Side-chain swaps in a minibinder against an SRPBCC family protein

The target was an SRPBCC family protein from Rhodobacterales.

Target sequence: MKFTAKHDLEAPVEGVFARCSDFAAIERAALERGVEVTRRSVLTQPGAQLGWDVRVKLRGRARDLQVELVGCDAPDSVIYVIEGAGVRSEVVTEFVSLARNRTRIHVAIDTRPKTMGGRLLIQSLKLAKGSLNRKLKKRLSDFGLRLEEEVEQV

Starting binder sequence: DEEEEEEAEEIFELLLDILDIMIDEFGDREFERFYDRVQRAKENGESYEDIFRLFQRFLESRLRSSSSSESGEERKFAEFLLKLVRSAER

Modelled complex:
Amino acid sequence: MKFTAKHDLEAPVEGVFARCSDFAAIERAALERGVEVTRRSVLTQPGAQLGWDVRVKLRGRARDLQVELVGCDAPDSVIYVIEGAGVRSEVVTEFVSLARNRTRIHVAIDTRPKTMGGRLLIQSLKLAKGSLNRKLKKRLSDFGLRLEEEVEQV
Amino acid sequence: DEEEEEEAEEIFELLLDILDIMIDEFGDREFERFYDRVQRAKENGESYEDIFRLFQRFLESRLRSSSSSESGEERKFAEFLLKLVRSAER
């Protein structure tokens, strides 16, 4: 099951990539917002360099995710693998320089089952695919606008 | 046995994950209240077998009654959940 979104912003690609690959700052921001994030000491994915255990609350119920950074090629891409609830998602973020001060962020998410329960969960996600893809596009747009402001202030 | 308890827990979590997707998608308050009822039943120590019977009875009752707010897609989610919980009860 695949989702894609893109957003163009008025910033140089090196600055955009630097903000999106500052993992320590991203981790601190998540902790300040009350997200339970812990650095993983044992990594499980091929090529993994960093990892986090992330706990989110979903309608009062805690759900655990494992996030691992499996690719970071400056200034071109950042690749994560996220596992939880019997599914595995590969998240590929690509940065394309359109001009000296214009960058495209392209996000592709490929979600695959790891377990029989994951197969069933993906069937239900397919029923909501249009809505989920619209939410992804909105989240990326909001993130890109905020990022554009942050790069300009530097 | 221990293996069946682990399977029941996995099925319980799956049912609630699907129900949460459904609630987010449709905003149906009856399903929201049912989600809360199931959570309380679990907190009160009810068995997975009893919780699965709660799911089955709720979904069967909901699918028999017509709701003015229920869409065709919402009905498909409810039917999917009912099929899952029935297979869990064998």

All structures and binding outcomes described here were computed predictions, and none was checked by experiment.

The first variant was L16F+D20P+I23V, all in binder helix 1. L16 had lain against target R61 and hydrogen-bonded to its backbone, D20 had touched target L58 and formed a salt bridge with R59, and I23 had rested on that same arginine. Predicted engagement of the target waned sharply relative to the starting design. No reliable bound arrangement emerged. Proline removes the acidic group and tends to break a helix, making D20P a plausible cause, although its effect was not separated from the other swaps.

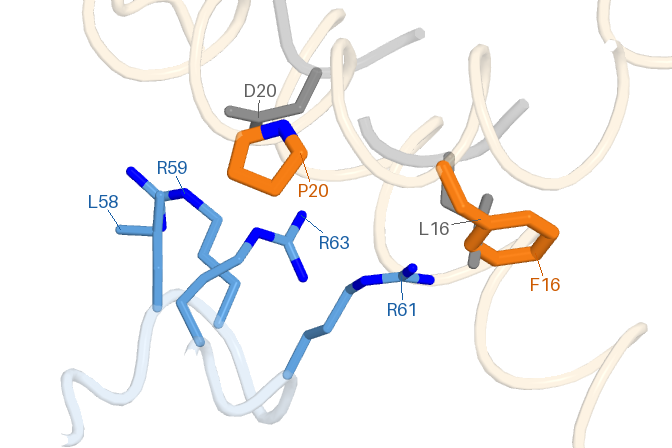
D20P and L16F near target L58, R59, R61 and R63, with old side chains in gray, new ones in orange and target residues in blue. Only one of the repeated predictions is pictured each time, with dashes for its possible hydrogen bonds; a bond that most other predictions lack is treated as absent in the text.

In E13D+L14Y, also in helix 1, E13 had formed salt bridges with target R61 and R63, and L14 had packed against target G117, L120 and L121. Engineered into the starting design, the pair was predicted to loosen binding greatly. D13 reached R61 but not R63, while Y14 left the leucines to touch target A85 and G117 and hydrogen-bond to T115. Binder L16 and Y35 also lost hydrogen bonds to the target. The bulky ring may have fitted poorly beside G117, though the shorter acid could also have contributed.

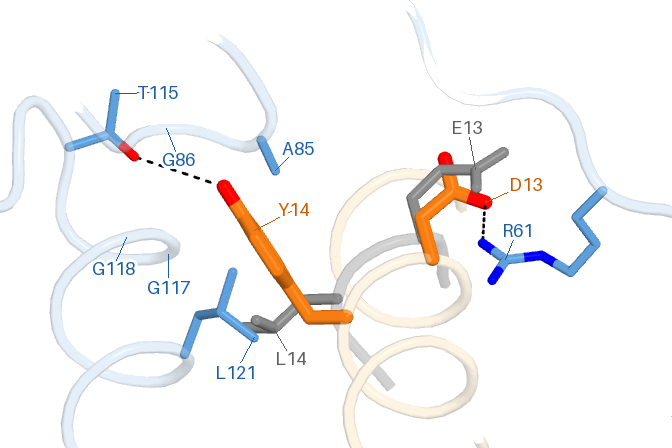
L14Y and E13D with target R61, A85, T115, G117 and L121.

E13Y+E25M replaced the same arginine-bound glutamate along with E25, which had touched target A128 and hydrogen-bonded to S131. The modelled complex was likely no tighter or looser than with the starting design. Y13 only grazed target R61, and M25 lay against target S131, L132 and K135. Binder D20 gained a salt bridge to R61. Either neither glutamate was essential, or the new contacts offset the losses.

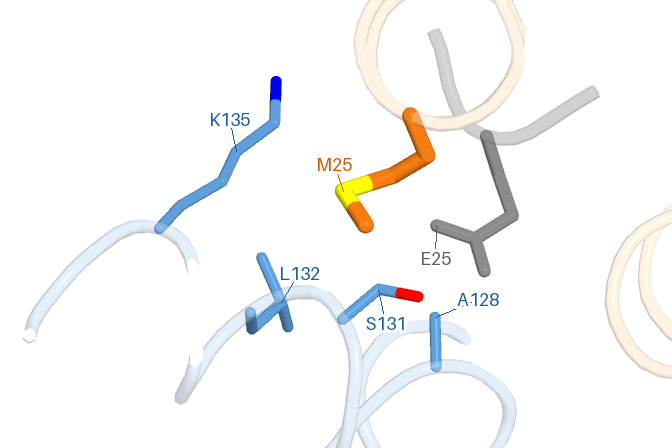
E25M with target A128, S131, L132 and K135.

L14T alone exchanged the leucine that had sat on target G117, L120 and L121. The swap left the design a stronger predicted binder, and it became the best design so far. T14 retained the contact with G117, binder E10 gained hydrogen bonds to target T115 and the G117 backbone, and binder D20 bridged to target R61. A smaller side chain probably let this part of helix 1 settle against the target, since glycine leaves its backbone exposed to close approach.

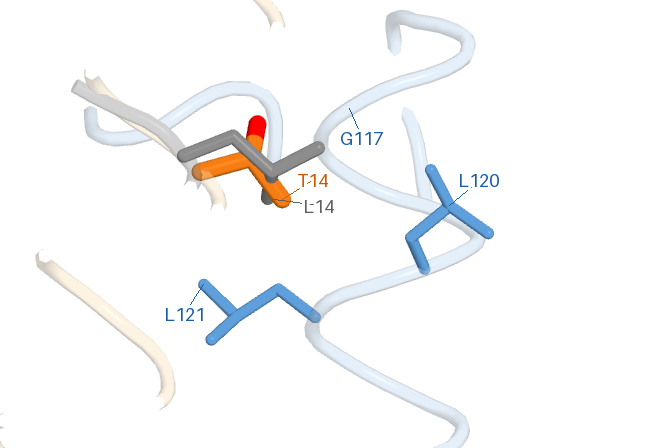
L14T with target G117, L120 and L121.

E70M+L84V changed a binder loop residue with no steady target contact and a helix 4 leucine that had touched target L120. For predicted binding, the pair was beneficial, and both swaps were carried forward. M70 remained away from the target, V84 still met L120, and binder F80 extended its packing to target L127, while the bridge from binder D20 to R61 disappeared. The shorter valine may have seated helix 4 better, but the gain could not be assigned to either swap.

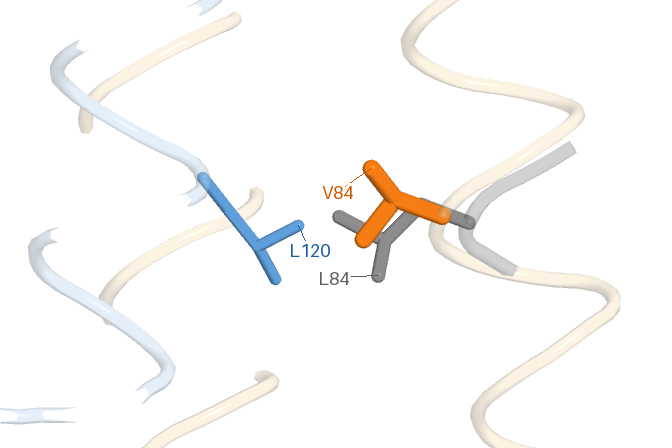
L84V with target L120.

E25V removed a glutamate that, in the best design so far, touched target A128, hydrogen-bonded to S131 and formed a salt bridge with K135. Predicted engagement of the target persisted essentially unchanged, and the swap was not kept. V25 packed on target L132 instead. Binder D20 regained its bridge to target R61 as D24 lost its bridge to R59. As with methionine earlier, a nonpolar contact appeared able to stand in for the polar ones at position 25.

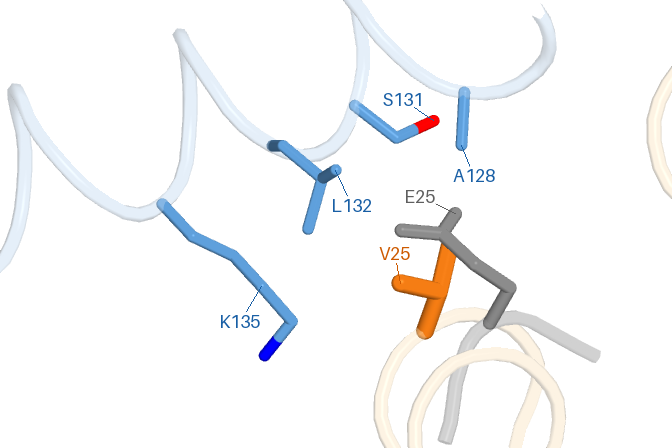
E25V with target A128, S131, L132 and K135.

In T14V+F77T, T14 had been resting on target G117 and L120, and F77 in helix 4 had covered target S124, L127 and A128. Introduced into the best design so far, these swaps loosened predicted binding severely. V14 made the same contacts as threonine, whereas T77 only brushed L127. Loss of the hydroxyl at 14, or the poor helix-forming tendency of threonine at 77, may have mattered, but the contacts did not identify a cause.

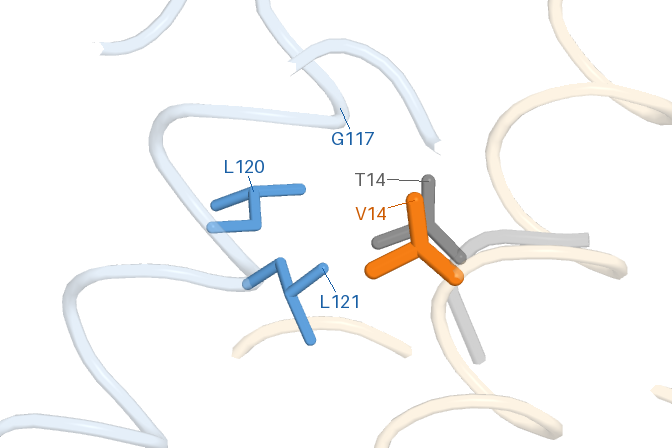
T14V with target G117, L120 and L121.

E13V+D17V+F77K replaced the helix 1 acids that had paired with target R61 and R63, together with the phenylalanine over target S124, L127 and A128. The predicted complex was likely far looser than with the best design so far. The binder shifted on the target: V13 made no lasting contact, V17 touched L121, K77 touched L127, and binder E10 lost its hold on T115 and G117. Removing both acids while adding a lysine probably weakened the charge match with this basic surface.

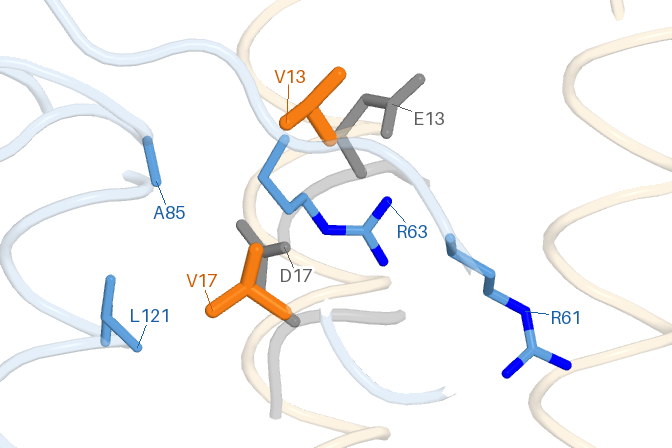
D17V and E13V with target R61, R63, A85 and L121.

E25A+G72D+F77S altered the glutamate that had contacted target A128, S131 and K135, a helix 4 glycine with no stable target contact, and again the phenylalanine over target S124, L127 and A128. The swaps left the design a stronger binder in the prediction, and all three entered the best design so far. A25 packed on target L132, D72 stayed off the target, and S77 barely reached L127 and A128. Binder D17 gained contact with target L121, I21 with S124 and D20 with R61, although the E10 contacts were lost. Smaller side chains may have let helix 1 fit more closely, and replacing glycine may have steadied helix 4. No swap could be credited alone, but a ring at 77 was evidently dispensable in this setting.

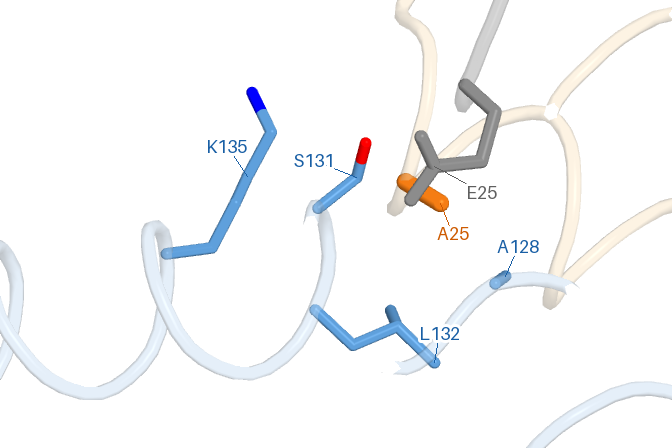
E25A with target A128, S131, L132 and K135.

In D17T+Y35F, D17 had bridged to target R61 and R63 and touched L121, while Y35 in helix 2 had packed on target R59 and hydrogen-bonded to R61. For modelled binding, the combination was harmful and was discarded. T17 still touched L121 but offered R61 only a hydrogen bond, and F35 kept only the packing on R59. Both swaps reduced the polar bonding around R61, which likely explained the decline.

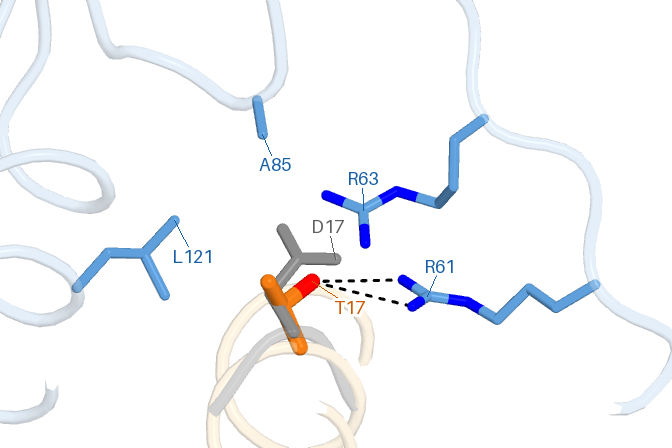
D17T with target R61, R63, A85 and L121.

D17V+F26L+S77W changed the same aspartate, a helix 1 phenylalanine that had lain on target A128 and S131, and the serine at the fringe of target L127 and A128. Computed engagement of the target waned markedly. V17 retained only L121, L26 lost steady contact, and W77 packed on target S124 and L127. Binder D20 also lost its bridge to target R61, and A25 its contact with L132. The tryptophan's added surface apparently did not make up for the missing charge and the other losses.

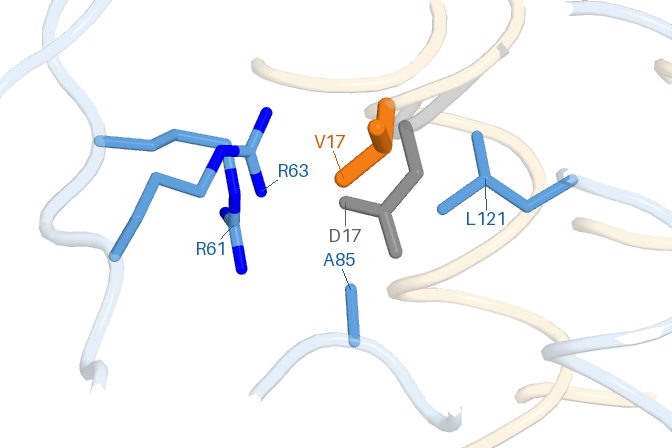
D17V with target R61, R63, A85 and L121.

I18T+I23H+D24E lay wholly within helix 1, where I18 had packed on target S124, I23 had packed on target R59, and D24 had formed a salt bridge with that arginine. Built into the best design so far, the swaps were predicted to loosen binding drastically. The binder had no dependable placement, so new contacts could not be read. Making both isoleucines more polar may have disturbed the interface or the binder's own fold.

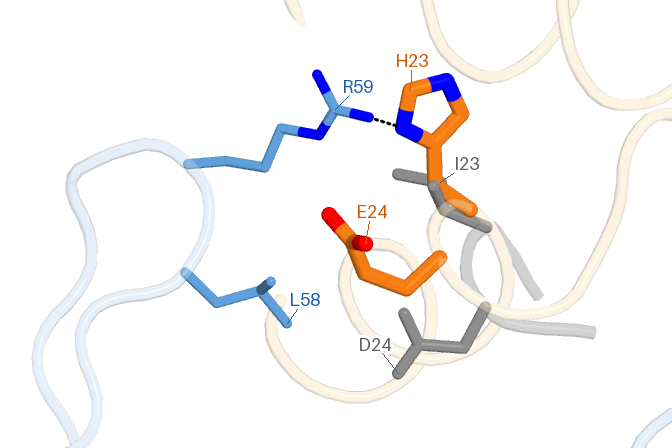
D24E and I23H with target L58 and R59.

V85A shortened a binder helix 4 residue that had made no steady contact with the target. The resulting complex was predicted to be much looser than with the best design so far. The alanine also stayed clear of the target, yet contacts moved elsewhere: binder E73 let go of target A128 and G130, D17 left L121, and I18 picked up L120 and L121. The effect was thus probably indirect, with the valine helping to hold the binder's helices in position.

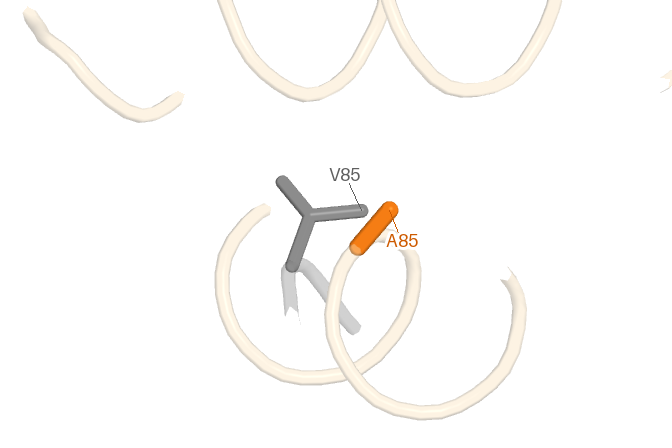
V85A, with the old binder laid onto the new pose and no target residue near enough to draw.

In D24E+F80N+V84D, D24 had paired with target R59, F80 had spread across target L120, Q123, S124 and L127, and V84 had touched L120. These swaps left the design a far weaker predicted binder. E24 turned to target K135, N80 kept only Q123, and D84 placed a charge against L120. Binder A25 and F26 also lost packing. Polar groups were likely a poor match for the target's exposed leucines, though the departure of residue 24 from R59 may have added to the cost.

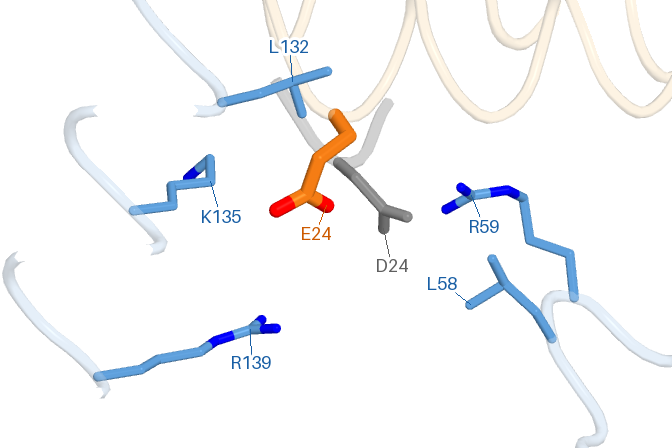
D24E with target L58, R59, L132, K135 and R139.

E13Q neutralized a glutamate that had formed a salt bridge with target R61 and a hydrogen bond to its backbone. For predicted binding, the swap was inconsequential and was not retained. Q13 preserved the backbone bond and replaced the salt bridge with a hydrogen bond. Charge here seemed optional, perhaps because binder D17 and D20 already paired with R61.

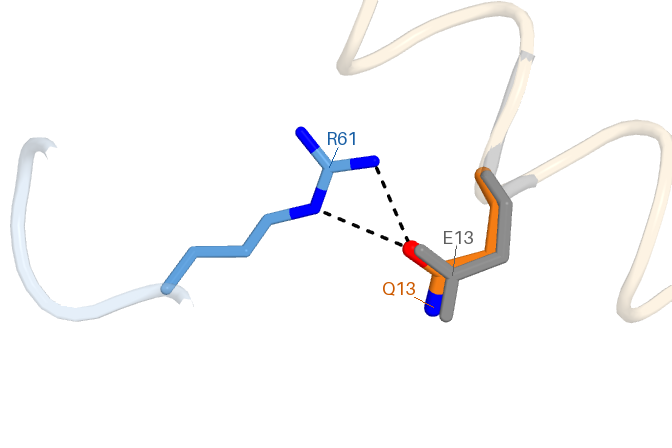
E13Q with target R61.

D1S changed the binder's N-terminal residue, which had no persistent target contact. Modelled engagement of the target stayed about the same, and the swap was not adopted. The serine likewise made no contact, as expected for a chain end away from the interface.

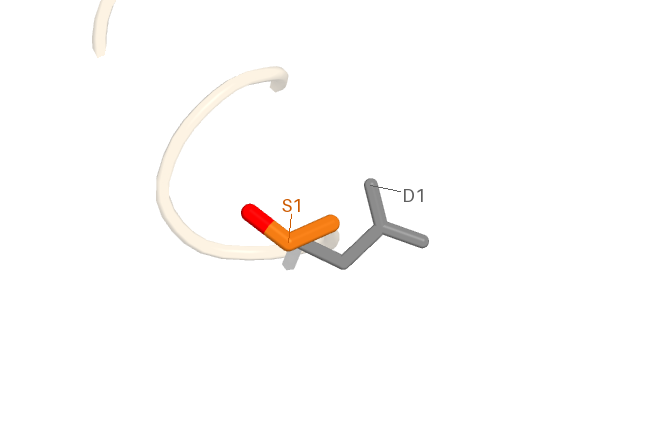
D1S, with no target residue near enough to draw.

D36Y replaced a helix 2 aspartate that had not steadily touched the target. Engineered into the best design so far, it preserved predicted binding at about the same level and was not kept. Y36 packed on target R59. The contact may have added little because binder I23 and Y35 already covered that arginine.

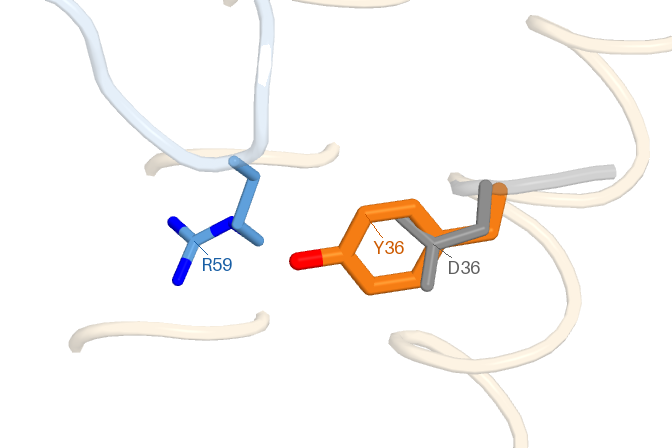
D36Y with target R59.

The best design overall carried L14T+E25A+E70M+G72D+F77S+L84V. It was predicted to bind far better than the starting design, and its interface was modelled with confidence.

Final binder sequence: DEEEEEEAEEIFETLLDILDIMIDAFGDREFERFYDRVQRAKENGESYEDIFRLFQRFLESRLRSSSSSMSDEERKSAEFLLKVVRSAER

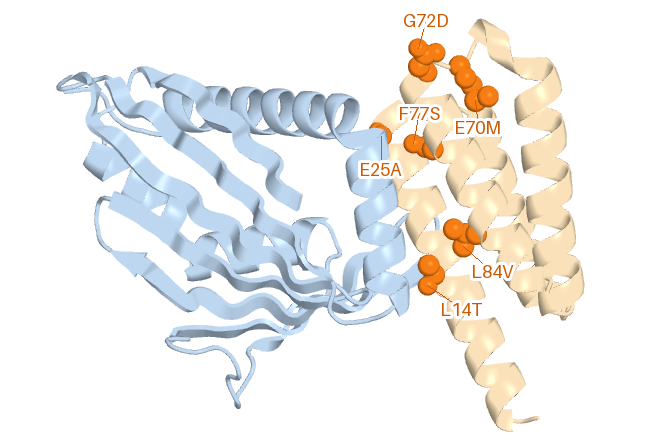
The final complex, with the target in pale blue, the binder in pale orange and side chains that differ from the start as orange spheres.

Taken together, the predictions favored a binder that met the target's R59, R61 and R63 with acids and its neighboring helical surface with nonpolar side chains. On the binder, aspartates at 17, 20 and 24 supplied salt bridges, supported by L16, I23, Y35 and Q39, while position 13 accepted either glutamate or glutamine. Binder I18, I21, F26, F80 and V84 covered the target stretch from L120 to S131, and binder E73 added hydrogen bonds at target G130 and S131. Threonine was preferred to leucine at 14, and the best design had small residues at 25 and 77, although 25 tolerated several kinds.

The predictions disfavored trimming binder V85, despite its lack of target contact. They also disfavored variants that removed the charge at 17, put proline in helix 1, placed a large ring at 14, or made 18 and 23 or 80 and 84 polar, though each of these was tested only alongside other swaps.